The target is a DUF6455 family protein from Celeribacter sp.

Target sequence: MPMSVNPTFRGHSMLLSEMAETLGVDLAGAVRRGDIAPLDLVNRVYRCQSCSSPDICSKFIAAHKQTGARLAPCYCRNKEALEQMARVEATPSTRARSDKR

Starting antibody Fv, with each chain numbered sequentially: VH: QVQLVQSGAEVKKPGSSVKVSCKASGGSINDYFLSWVRQAPGQGLEWMGGIIPFFGVANYAQKFQGRVTITADESTSTAYMELSSLRSEDTAVYYCARPGDDRRYYALDVWGKGTTVTVSS VL: QSVLTQPPSVSAAPGQKVTISCSGSSSNIERNSVSWYQQLPGTAPKLLIYDNNKRPSGIPDRFSGSKSGTSATLGITGLQTGDEADYYCGTANEEHNVPAVFGGGTKLTVL

Predicted starting complex, target first:
């Protein structure tokens, strides 16, 4: 039975986490630090579940696993949010921040 | 076919804590945003909080912030809700519940049978 | 007081139709999917309607849902004595950053 073609909430949690890591973002860490709200993370997973390009997303992640990427692909339903988080992660003080922006 | 099996009824004194478990059978707890909902006798449903077990990230209703802790153990497919500093008004049935498969909704499709917690002074 | 307002009770005879309203706001009902739950006495809630107007498998089509603006409505036709229960609407509330808020509930009595 083909399971990977229509990914679940868990499958998209993994895919979102992997895309974020490709952009230099640790999503679980961002929530712990208060850089994003827990409900926003839930909504990001749901937005990812609405994506029509999960196979291409997986290939992008694999292609950039060693090098990383500066920008999310144009089809990513979380592109702007992930790139904003990546900019926050890149500053020297991001790990000391406690909450919302 | 997923079932949510909850721990048994508890009788507690004011000021103590209670920890209720919710075990997913026939599936993985990591597949869902798992919610805890309570219902005091004769009252309506009240969302307490929920967890994304994959990330280990919990979200709490403001009313319970600071008193509730929701966790999940992936290896046993079990979630926990701990409510501390119990008061008589915390007497309620506590439900765990999760949304339907592959849906972008907060609609709670699968419910545990509930755990009655009685706080008596 | 609940963020989502429902009438406390409604009643009708077997075979009749009843509607149950749920009033909210732009931060909840208008912008989010609405669900409805049935709670029979002594049991856990059961999902009747999700995504405003869709029924899970096993829910008969005499149960219906609709949404207009900041209000949602549950319709029940062909009332049966087994429909006597409490009914709750639910949706996300963006104002308070919570994924689930419930109406106060409506007790349906079938005469």
């Amino acid at each position: 039975m083909p399971m990977s073609v229509n990914p679940t909430f868990r499958g998209h949690s993994m895919l979102l986490s992997e895309m974020a890591e490709t952009l230099g973002v640790d999503l679980a860490g961002a929530v712990r630090r208060g850089d994003i709200a827990p409900l926003d993370l839930v909504n990001r997973v749901y937005r990812c579940q609405s994506c029509s390009s999960p196979d291409i997303c997986s290939k992008f992640i694999a292609a950039h696993k060693q090098t990383g990427a500066r920008l999310a692909p144009c089809y990513c339903r979380n592109k702007e949010a992930l790139e904003q988080m990546a900019r926050v992660e890149a500053t020297p003080s991001t790990r000391a921040r406690s909450d919302k922006r | 076919q997923v079932q949510l099996v909850q721990s048994g009824a508890e009788v507690k004194k004011p000021g103590s804590s209670v920890k209720v478990s919710c075990k997913a059978s026939g599936g993985s707890i990591n597949d869902y945003f798992l919610s805890w909902v309570r219902q005091a006798p004769g009252q309506g449903l009240e969302w307490m909080g929920g967890i994304i077990p994959f990330f280990g990230v919990a979200n709490y209703a403001q009313k319970f912030q600071g008193r509730v802790t929701i966790t999940a153990d992936e290896s046993t497919s079990t979630a926990y809700m701990e409510l501390s500093s119990l008061r008589s008004e915390d007497t309620a049935v506590y439900y765990c519940a999760r949304p339907g498969d592959d849906r972008r909704y907060y609609a709670l499709d699968v419910w545990g049978k509930g755990t009655t917690v009685t706080v008596s002074s | 007081q609940s963020v989502l307002t429902q009438p406390p009770s409604v009643s009708a005879a077997p075979g009749q139709k009843v509607t149950i309203s749920c009033s909210g706001s732009s931060s909840n009902i208008e912008r989010n999917s609405v669900s409805w739950y049935q709670q029979l006495p002594g049991t856990a809630p059961k999902l009747l309607i999700y995504d405003n107007n869709k029924r899970p498998s096993g829910i008969p089509d005499r149960f219906s849902g609709s949404k207009s603006g900041t209000s949602a409505t549950l319709g029940i036709t062909g009332l049966q004595t087994g429909d006597e229960a409490d009914y709750y609407c639910g949706t996300a509330n963006e104002e308070h950053n919570v994924p689930a808020v419930f109406g106060g509930g409506t007790k349906l009595t079938v005469l």

The structures and binding effects described here may be plausible, but all are computed and none is measured.

## Variant 1

VH F33->L + I52->L + F55->L + R103->K edits three packing residues and an arginine that grazes target Y46 and Q49. VH F33 rests on target V42, VH I52 on F9, L41 and V42, and VH F55 on S13, S17, L27 and L41. Predicted affinity falls. No reliable pose emerges, though leucines may fill this largely hydrophobic surface less well.

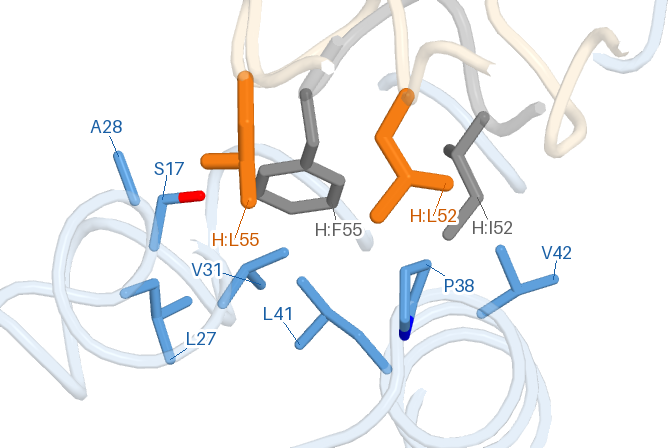
VH F55->L and I52->L near target L27, L41 and V42, with old side chains gray, new ones orange and target residues blue. Throughout, dashed lines are the polar contacts of just the one model drawn; only those that persist from model to model count as bonds in the text.

## Variant 2

In VH Y32->W + F54->L + Y105->F plus VL V98->Y, only VH F54 starts with firm contacts, on target S13 and M14. The others brush target F9, Y46 and L39, respectively. The variant is inferior by the score. Its pose is uncertain, so losing the VH F54 ring is only a suspected cause.

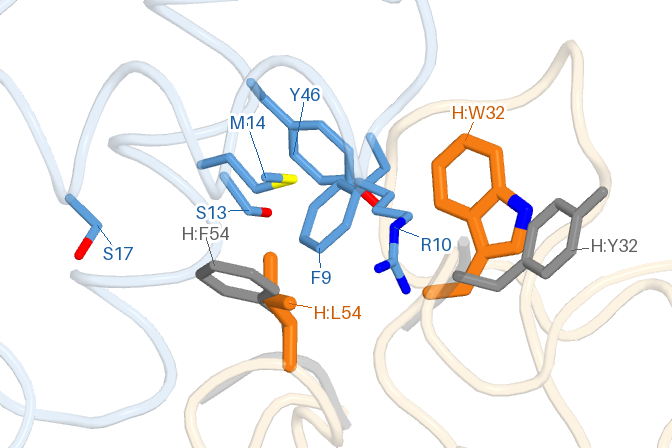
VH F54->L and Y32->W with target F9, S13 and M14.

## Variant 3

VH Y32->F + F54->R removes a hydroxyl near target F9 and puts a charge where a ring meets S13 and M14. Predicted affinity falls sharply. The complex cannot be placed confidently, but arginine plausibly suits neither the methionine nor nearby target R10.

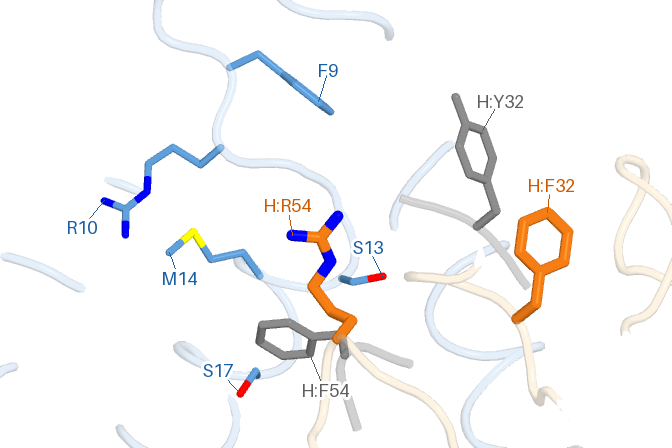
VH F54->R and Y32->F beside target F9, R10, S13 and M14.

## Variant 4

VH D31->E + F55->L lengthens an acid lightly touching target T8, F9 and R10, and shrinks the residue against S13, S17, L27 and L41. By the score, this is far inferior. With no dependable pose, either edit could be responsible.

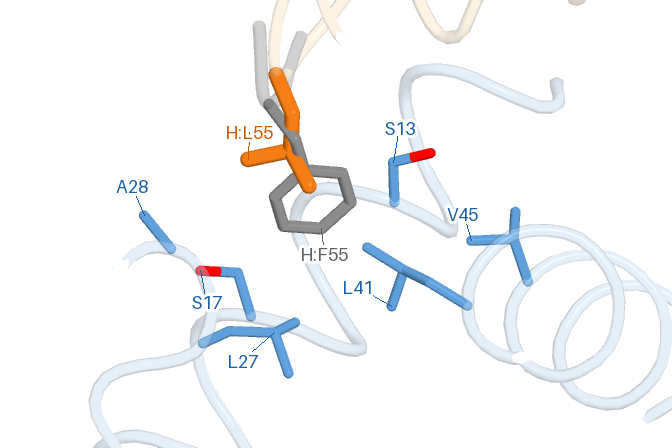
VH F55->L among target S13, S17, L27 and L41.

## Variant 5

VH N30->E + V57->H changes an asparagine against target R10 and a valine against V31 and P38. Predicted affinity falls, and the binding mode is unresolved. Polar histidine may fit the nonpolar patch poorly, offsetting any attraction between glutamate and target R10.

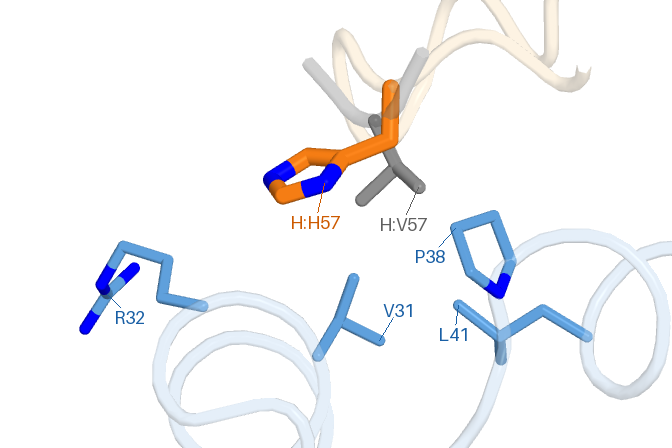
VH V57->H near target V31 and P38.

## Variant 6

VH Y32->L + D102->Y replaces residues that only skim target F9 and P7, respectively. The result is inferior by the score. The leucine now packs on target F9 and the tyrosine on Y46 and Q49, so the added contacts do not explain the loss.

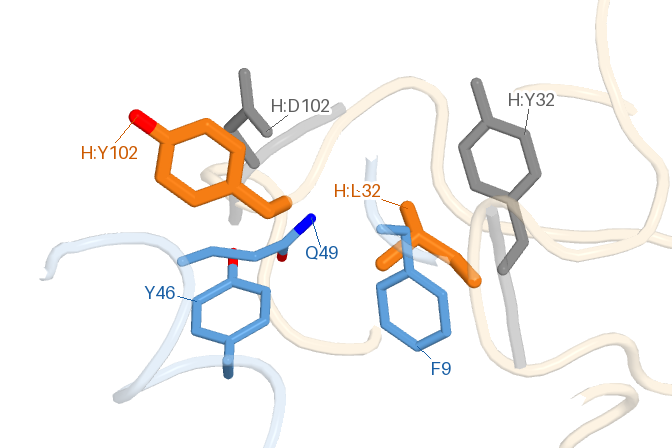
VH D102->Y and Y32->L with target F9, Y46 and Q49, the old binder overlaid on the new pose.

## Variant 7

VH Y105->R + VL N32->Y edits a CDR-H3 residue grazing target Y46 and a CDR-L1 residue with no stable contact. Predicted affinity rises, and this becomes the current lead. The arginine packs on target Y46, the new tyrosine brushes L39 and N43, and VH F54 gains S17. Arginine lying against an aromatic ring is a plausible benefit, although the edits are not separated.

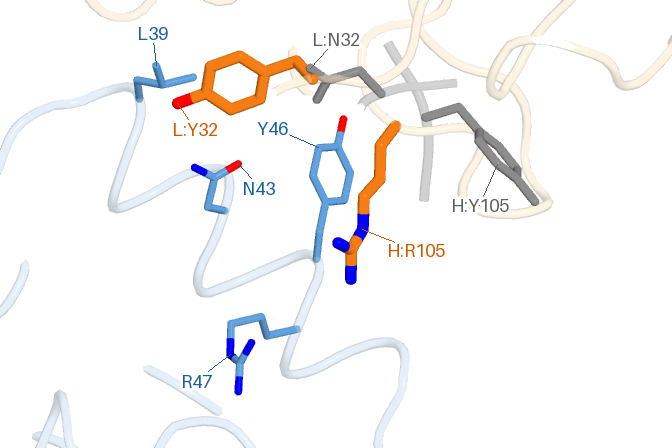
VH Y105->R and VL N32->Y facing target L39, N43 and Y46.

## Variant 8

Next comes VH F33->P + G56->D plus VL S33->D + N97->D. In the current lead, VH F33 packs on target F9 and V42, VL N97 skims A37, P38 and L39, and the other two make no lasting contact. The variant is superior by the score, and all four edits carry forward.

VL D97 packs on target L39 and hydrogen-bonds to its backbone, while VH P33 keeps only F9. VH F54 gains target R10, though it and VH F55 lose S17. The new bond or a stiffer CDR-H1 may help; the other two aspartates form no steady contacts.

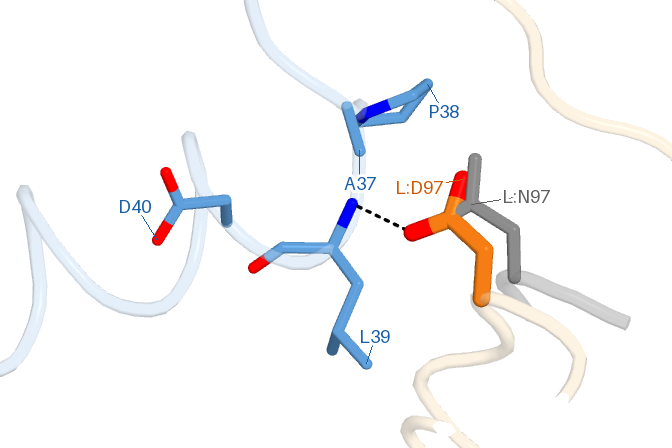
VL N97->D beside target A37, P38, L39 and D40.

## Variant 9

VH N30->Y + R103->Q changes one residue lightly touching target R10 and one with no settled partner. Predicted affinity is essentially unchanged, so the current lead stays. The tyrosine packs on target R10, and the glutamine on Q49 and S50, with a hydrogen bond to the Q49 backbone. VL Y32 gains target L39, but VH F54 loses R10, so gains and losses may cancel.

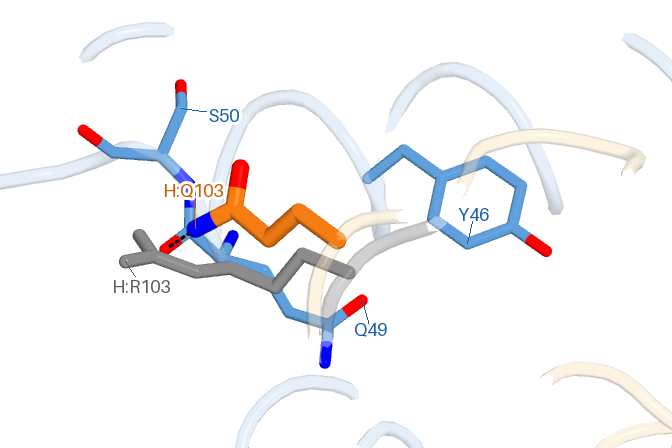
VH R103->Q with target Y46, Q49 and S50.

## Variant 10

VH F54->L + VL Y32->F removes the ring against target R10, S13 and M14 and the hydroxyl bonded to N43. Predicted affinity falls steeply. The leucine no longer reaches target M14, the phenylalanine packs on L39 in place of the hydrogen bond, and VH R105 loses its bond to the target Y46 backbone. Reduced packing and the missing hydroxyl could both contribute.

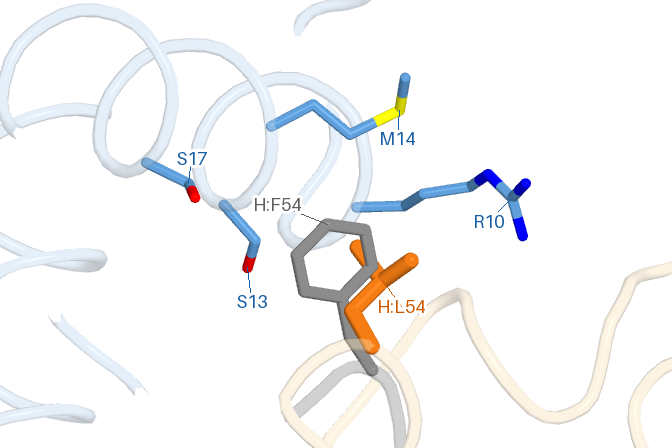
VH F54->L near target R10, S13 and M14.

## Variant 11

VH Y106->F + VL N93->A edits a tyrosine that bonds to target N43 and packs on Y46, and an asparagine grazing L39. The score puts it level with the current lead, which is kept. The phenylalanine packs on target L39, V42, N43 and Y46, and VL Y32 gains L39, perhaps compensating for the hydroxyl. VH R105 again loses its backbone bond, so that loss alone is unlikely to explain variant 10.

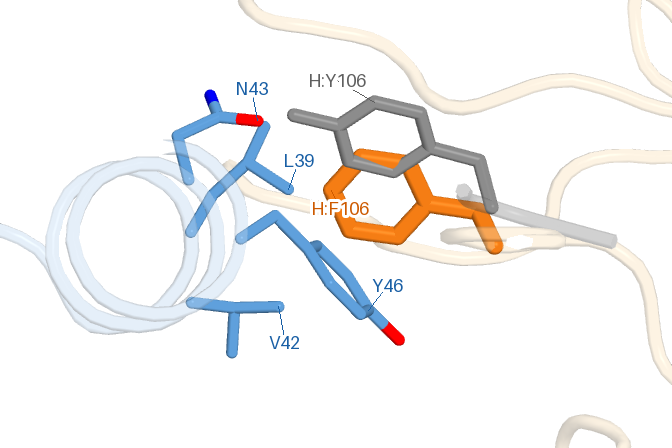
VH Y106->F among target L39, V42, N43 and Y46.

## Variant 12

VH S28->P + VL A92->V alters a serine at the edge of target R10 and an alanine packed on L39. Predicted affinity rises, making this the current lead. Both positions keep their partners, while VH F55 gains target V45 and VH Y106 gains V42. Valine may fit the leucine more snugly, and proline may steady CDR-H1.

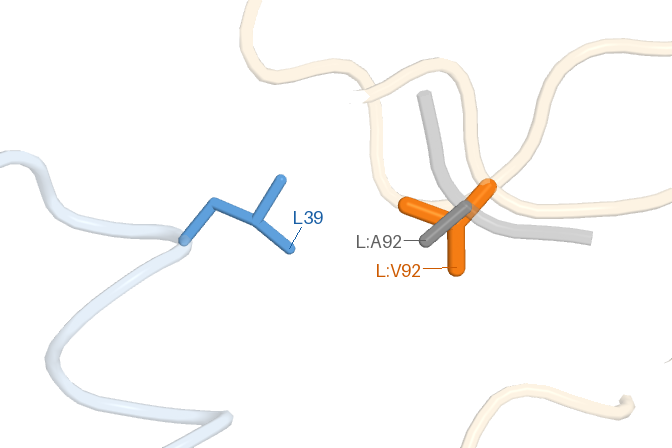
VL A92->V against target L39.

## Variant 13

This variant is VH D31->T + F55->Y plus VL V92->Q + D97->R. VH D31 holds target R10 by a salt bridge and a backbone hydrogen bond, and VH F55 packs on S13, L27, A28, L41 and V45. VL V92 rests on target L39, while VL D97 brushes A37 and L39. It is far inferior by the score.

The threonine keeps the backbone bond and meets target T8, but gives up the salt bridge. The tyrosine bonds to target S17 and the S13 backbone while losing V45. The glutamine bonds to target N43 as VH Y106 lets go of it, and the arginine finds no stable partner. The new hydrogen bonds apparently cannot repay these losses.

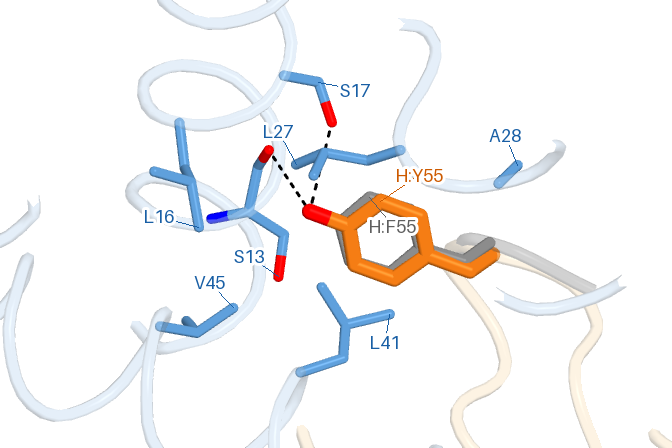
VH F55->Y with target S13, S17, L41 and V45.

## Variant 14

VH I52->V + F54->H + F55->L plus VL Y32->L edits the CDR-H2 cluster covering target F9, M14, L27, L41 and their neighbors, and a tyrosine now just touching N43. Predicted affinity falls a long way. No trustworthy pose results; smaller or more polar side chains probably cover this surface poorly.

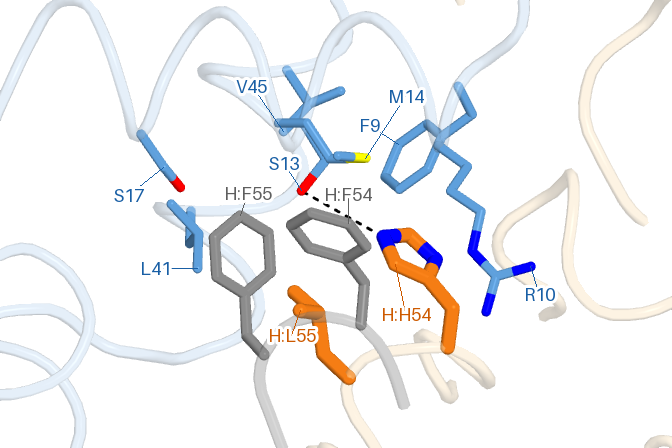
VH F55->L and F54->H near target F9, M14, L41 and V45.

## Variant 15

VH P28->A + F55->I + D56->T plus VL D97->Y replaces the ring between target S13, L27, A28, L41 and V45. VH P28 grazes target R10, VL D97 grazes A37 and L39, and VH D56 has no regular partner. The variant proves much inferior by the score.

The isoleucine meets only target A28, V31 and L41, VH I52 loses L41, and VH F54 loses R10 and M14. CDR-H2 appears to shift, at a cost that new packing, including VL Y97 on target A37 and L39, does not recover.

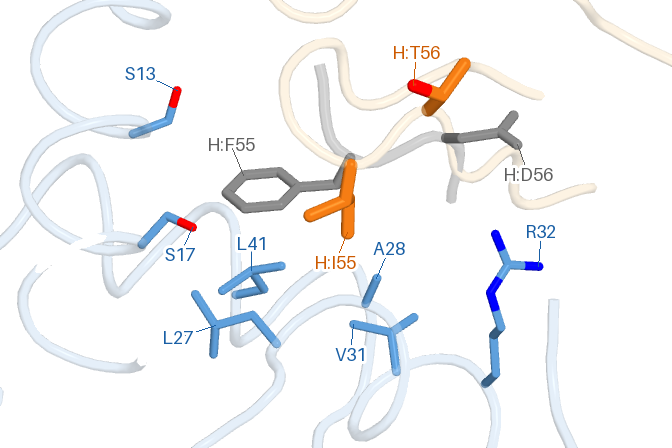
VH F55->I and D56->T with target L27, A28, V31 and L41.

## Variant 16

VH F54->R + F55->S + Y106->Q plus VL D97->F replaces both CDR-H2 rings, the tyrosine contacting target L39, V42, N43 and Y46, and the aspartate skimming A37 and L39. There is a large fall in predicted affinity. The pose is unreliable, but making three aromatic contacts polar likely strips away much of the hydrophobic interface.

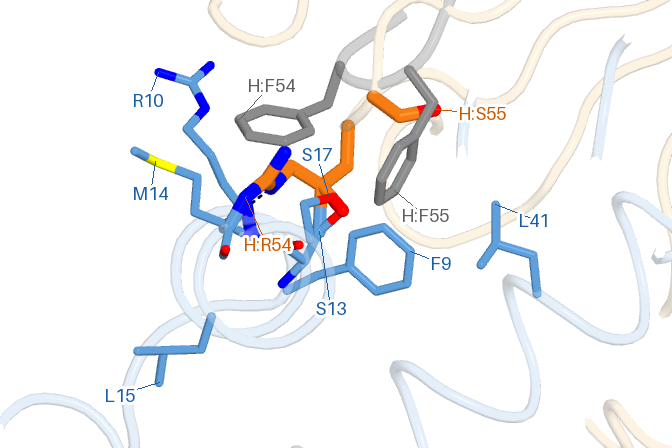
VH F54->R and F55->S near target R10, S13, M14 and L41.

## Variant 17

VH I52->Y + F55->L enlarges the residue on target F9, L41 and V42 and shrinks the one on S13, L27, A28, L41 and V45. Predicted affinity falls heavily. The tyrosine retains only target V42 and the leucine only L41, while VH F54 loses R10. Despite new CDR-H1 contacts with target T8 and F9, redistributing bulk seems to spoil the fit.

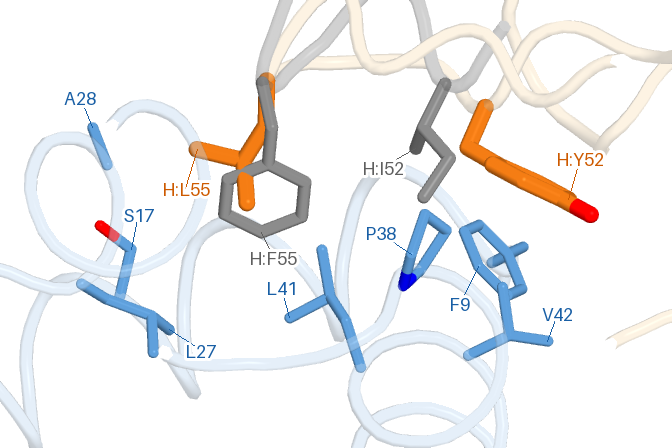
VH F55->L and I52->Y with target F9, L27, L41 and V42.

## Variant 18

In VH P33->T + F54->M plus VL V92->I + P99->N, the VH proline starts on target F9 and the phenylalanine on R10, S13 and M14. VL V92 packs on target L39, which VL P99 only brushes. By the score, the variant is greatly inferior. All four positions keep or add contacts, and only the packing of VH F55 on target V45 disappears. Contacts explain little here, though removing two prolines may loosen the loops.

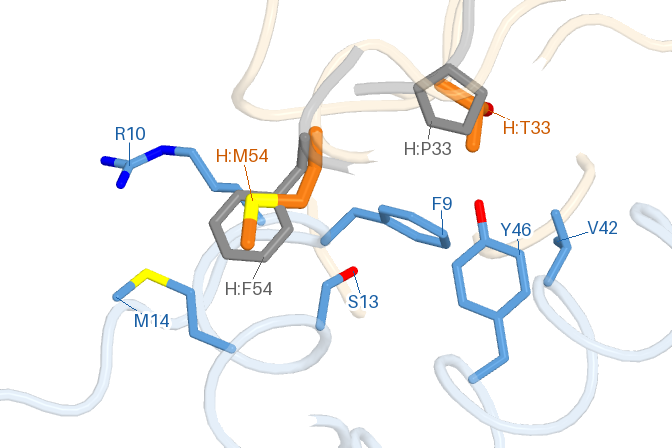
VH F54->M and P33->T beside target F9, R10, M14 and V42.

## What the target wants

Variant 12 is the best design overall, with a confidently modelled interface and predicted affinity far above the start. It carries VH S28->P + F33->P + G56->D + Y105->R and VL N32->Y + S33->D + A92->V + N97->D.

Its sequence: VH: QVQLVQSGAEVKKPGSSVKVSCKASGGPINDYPLSWVRQAPGQGLEWMGGIIPFFDVANYAQKFQGRVTITADESTSTAYMELSSLRSEDTAVYYCARPGDDRRRYALDVWGKGTTVTVSS VL: QSVLTQPPSVSAAPGQKVTISCSGSSSNIERYDVSWYQQLPGTAPKLLIYDNNKRPSGIPDRFSGSKSGTSATLGITGLQTGDEADYYCGTVNEEHDVPAVFGGGTKLTVL

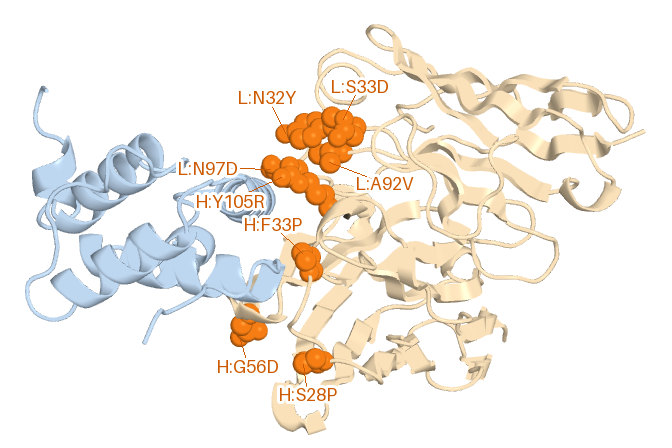
The whole final complex, with the target pale blue, the binder pale orange and side chains that differ from the start as orange spheres.

The predictions favor a hydrophobic CDR-H2 against the target's helices: VH I52 on target F9, L41 and V42, VH F54 on R10, S13 and M14, and VH F55 on S13, L27, A28, L41 and V45. VH V57 extends this to target V31 and P38. Every variant replacing either phenylalanine fares worse, although none changes it alone.

Around that core, they favor acids at VH D31 and E74 to pair with target R10, and VH D102 for hydrogen bonds to target Q49 and the F9 backbone. Target Y46 appears to suit VH R105 and an aromatic ring at VH 106, where phenylalanine is tolerated. Target L39 takes a compact hydrophobe at VL 92. VL Y32, the added aspartates and the CDR-H1 prolines are worth keeping, though their individual contributions are unknown.

The predictions argue against shrinking the CDR-H2 rings, making them polar or charged, or giving up the salt bridges to target R10. Extra peripheral contacts do not reliably raise predicted affinity, least of all when the central packing is disturbed.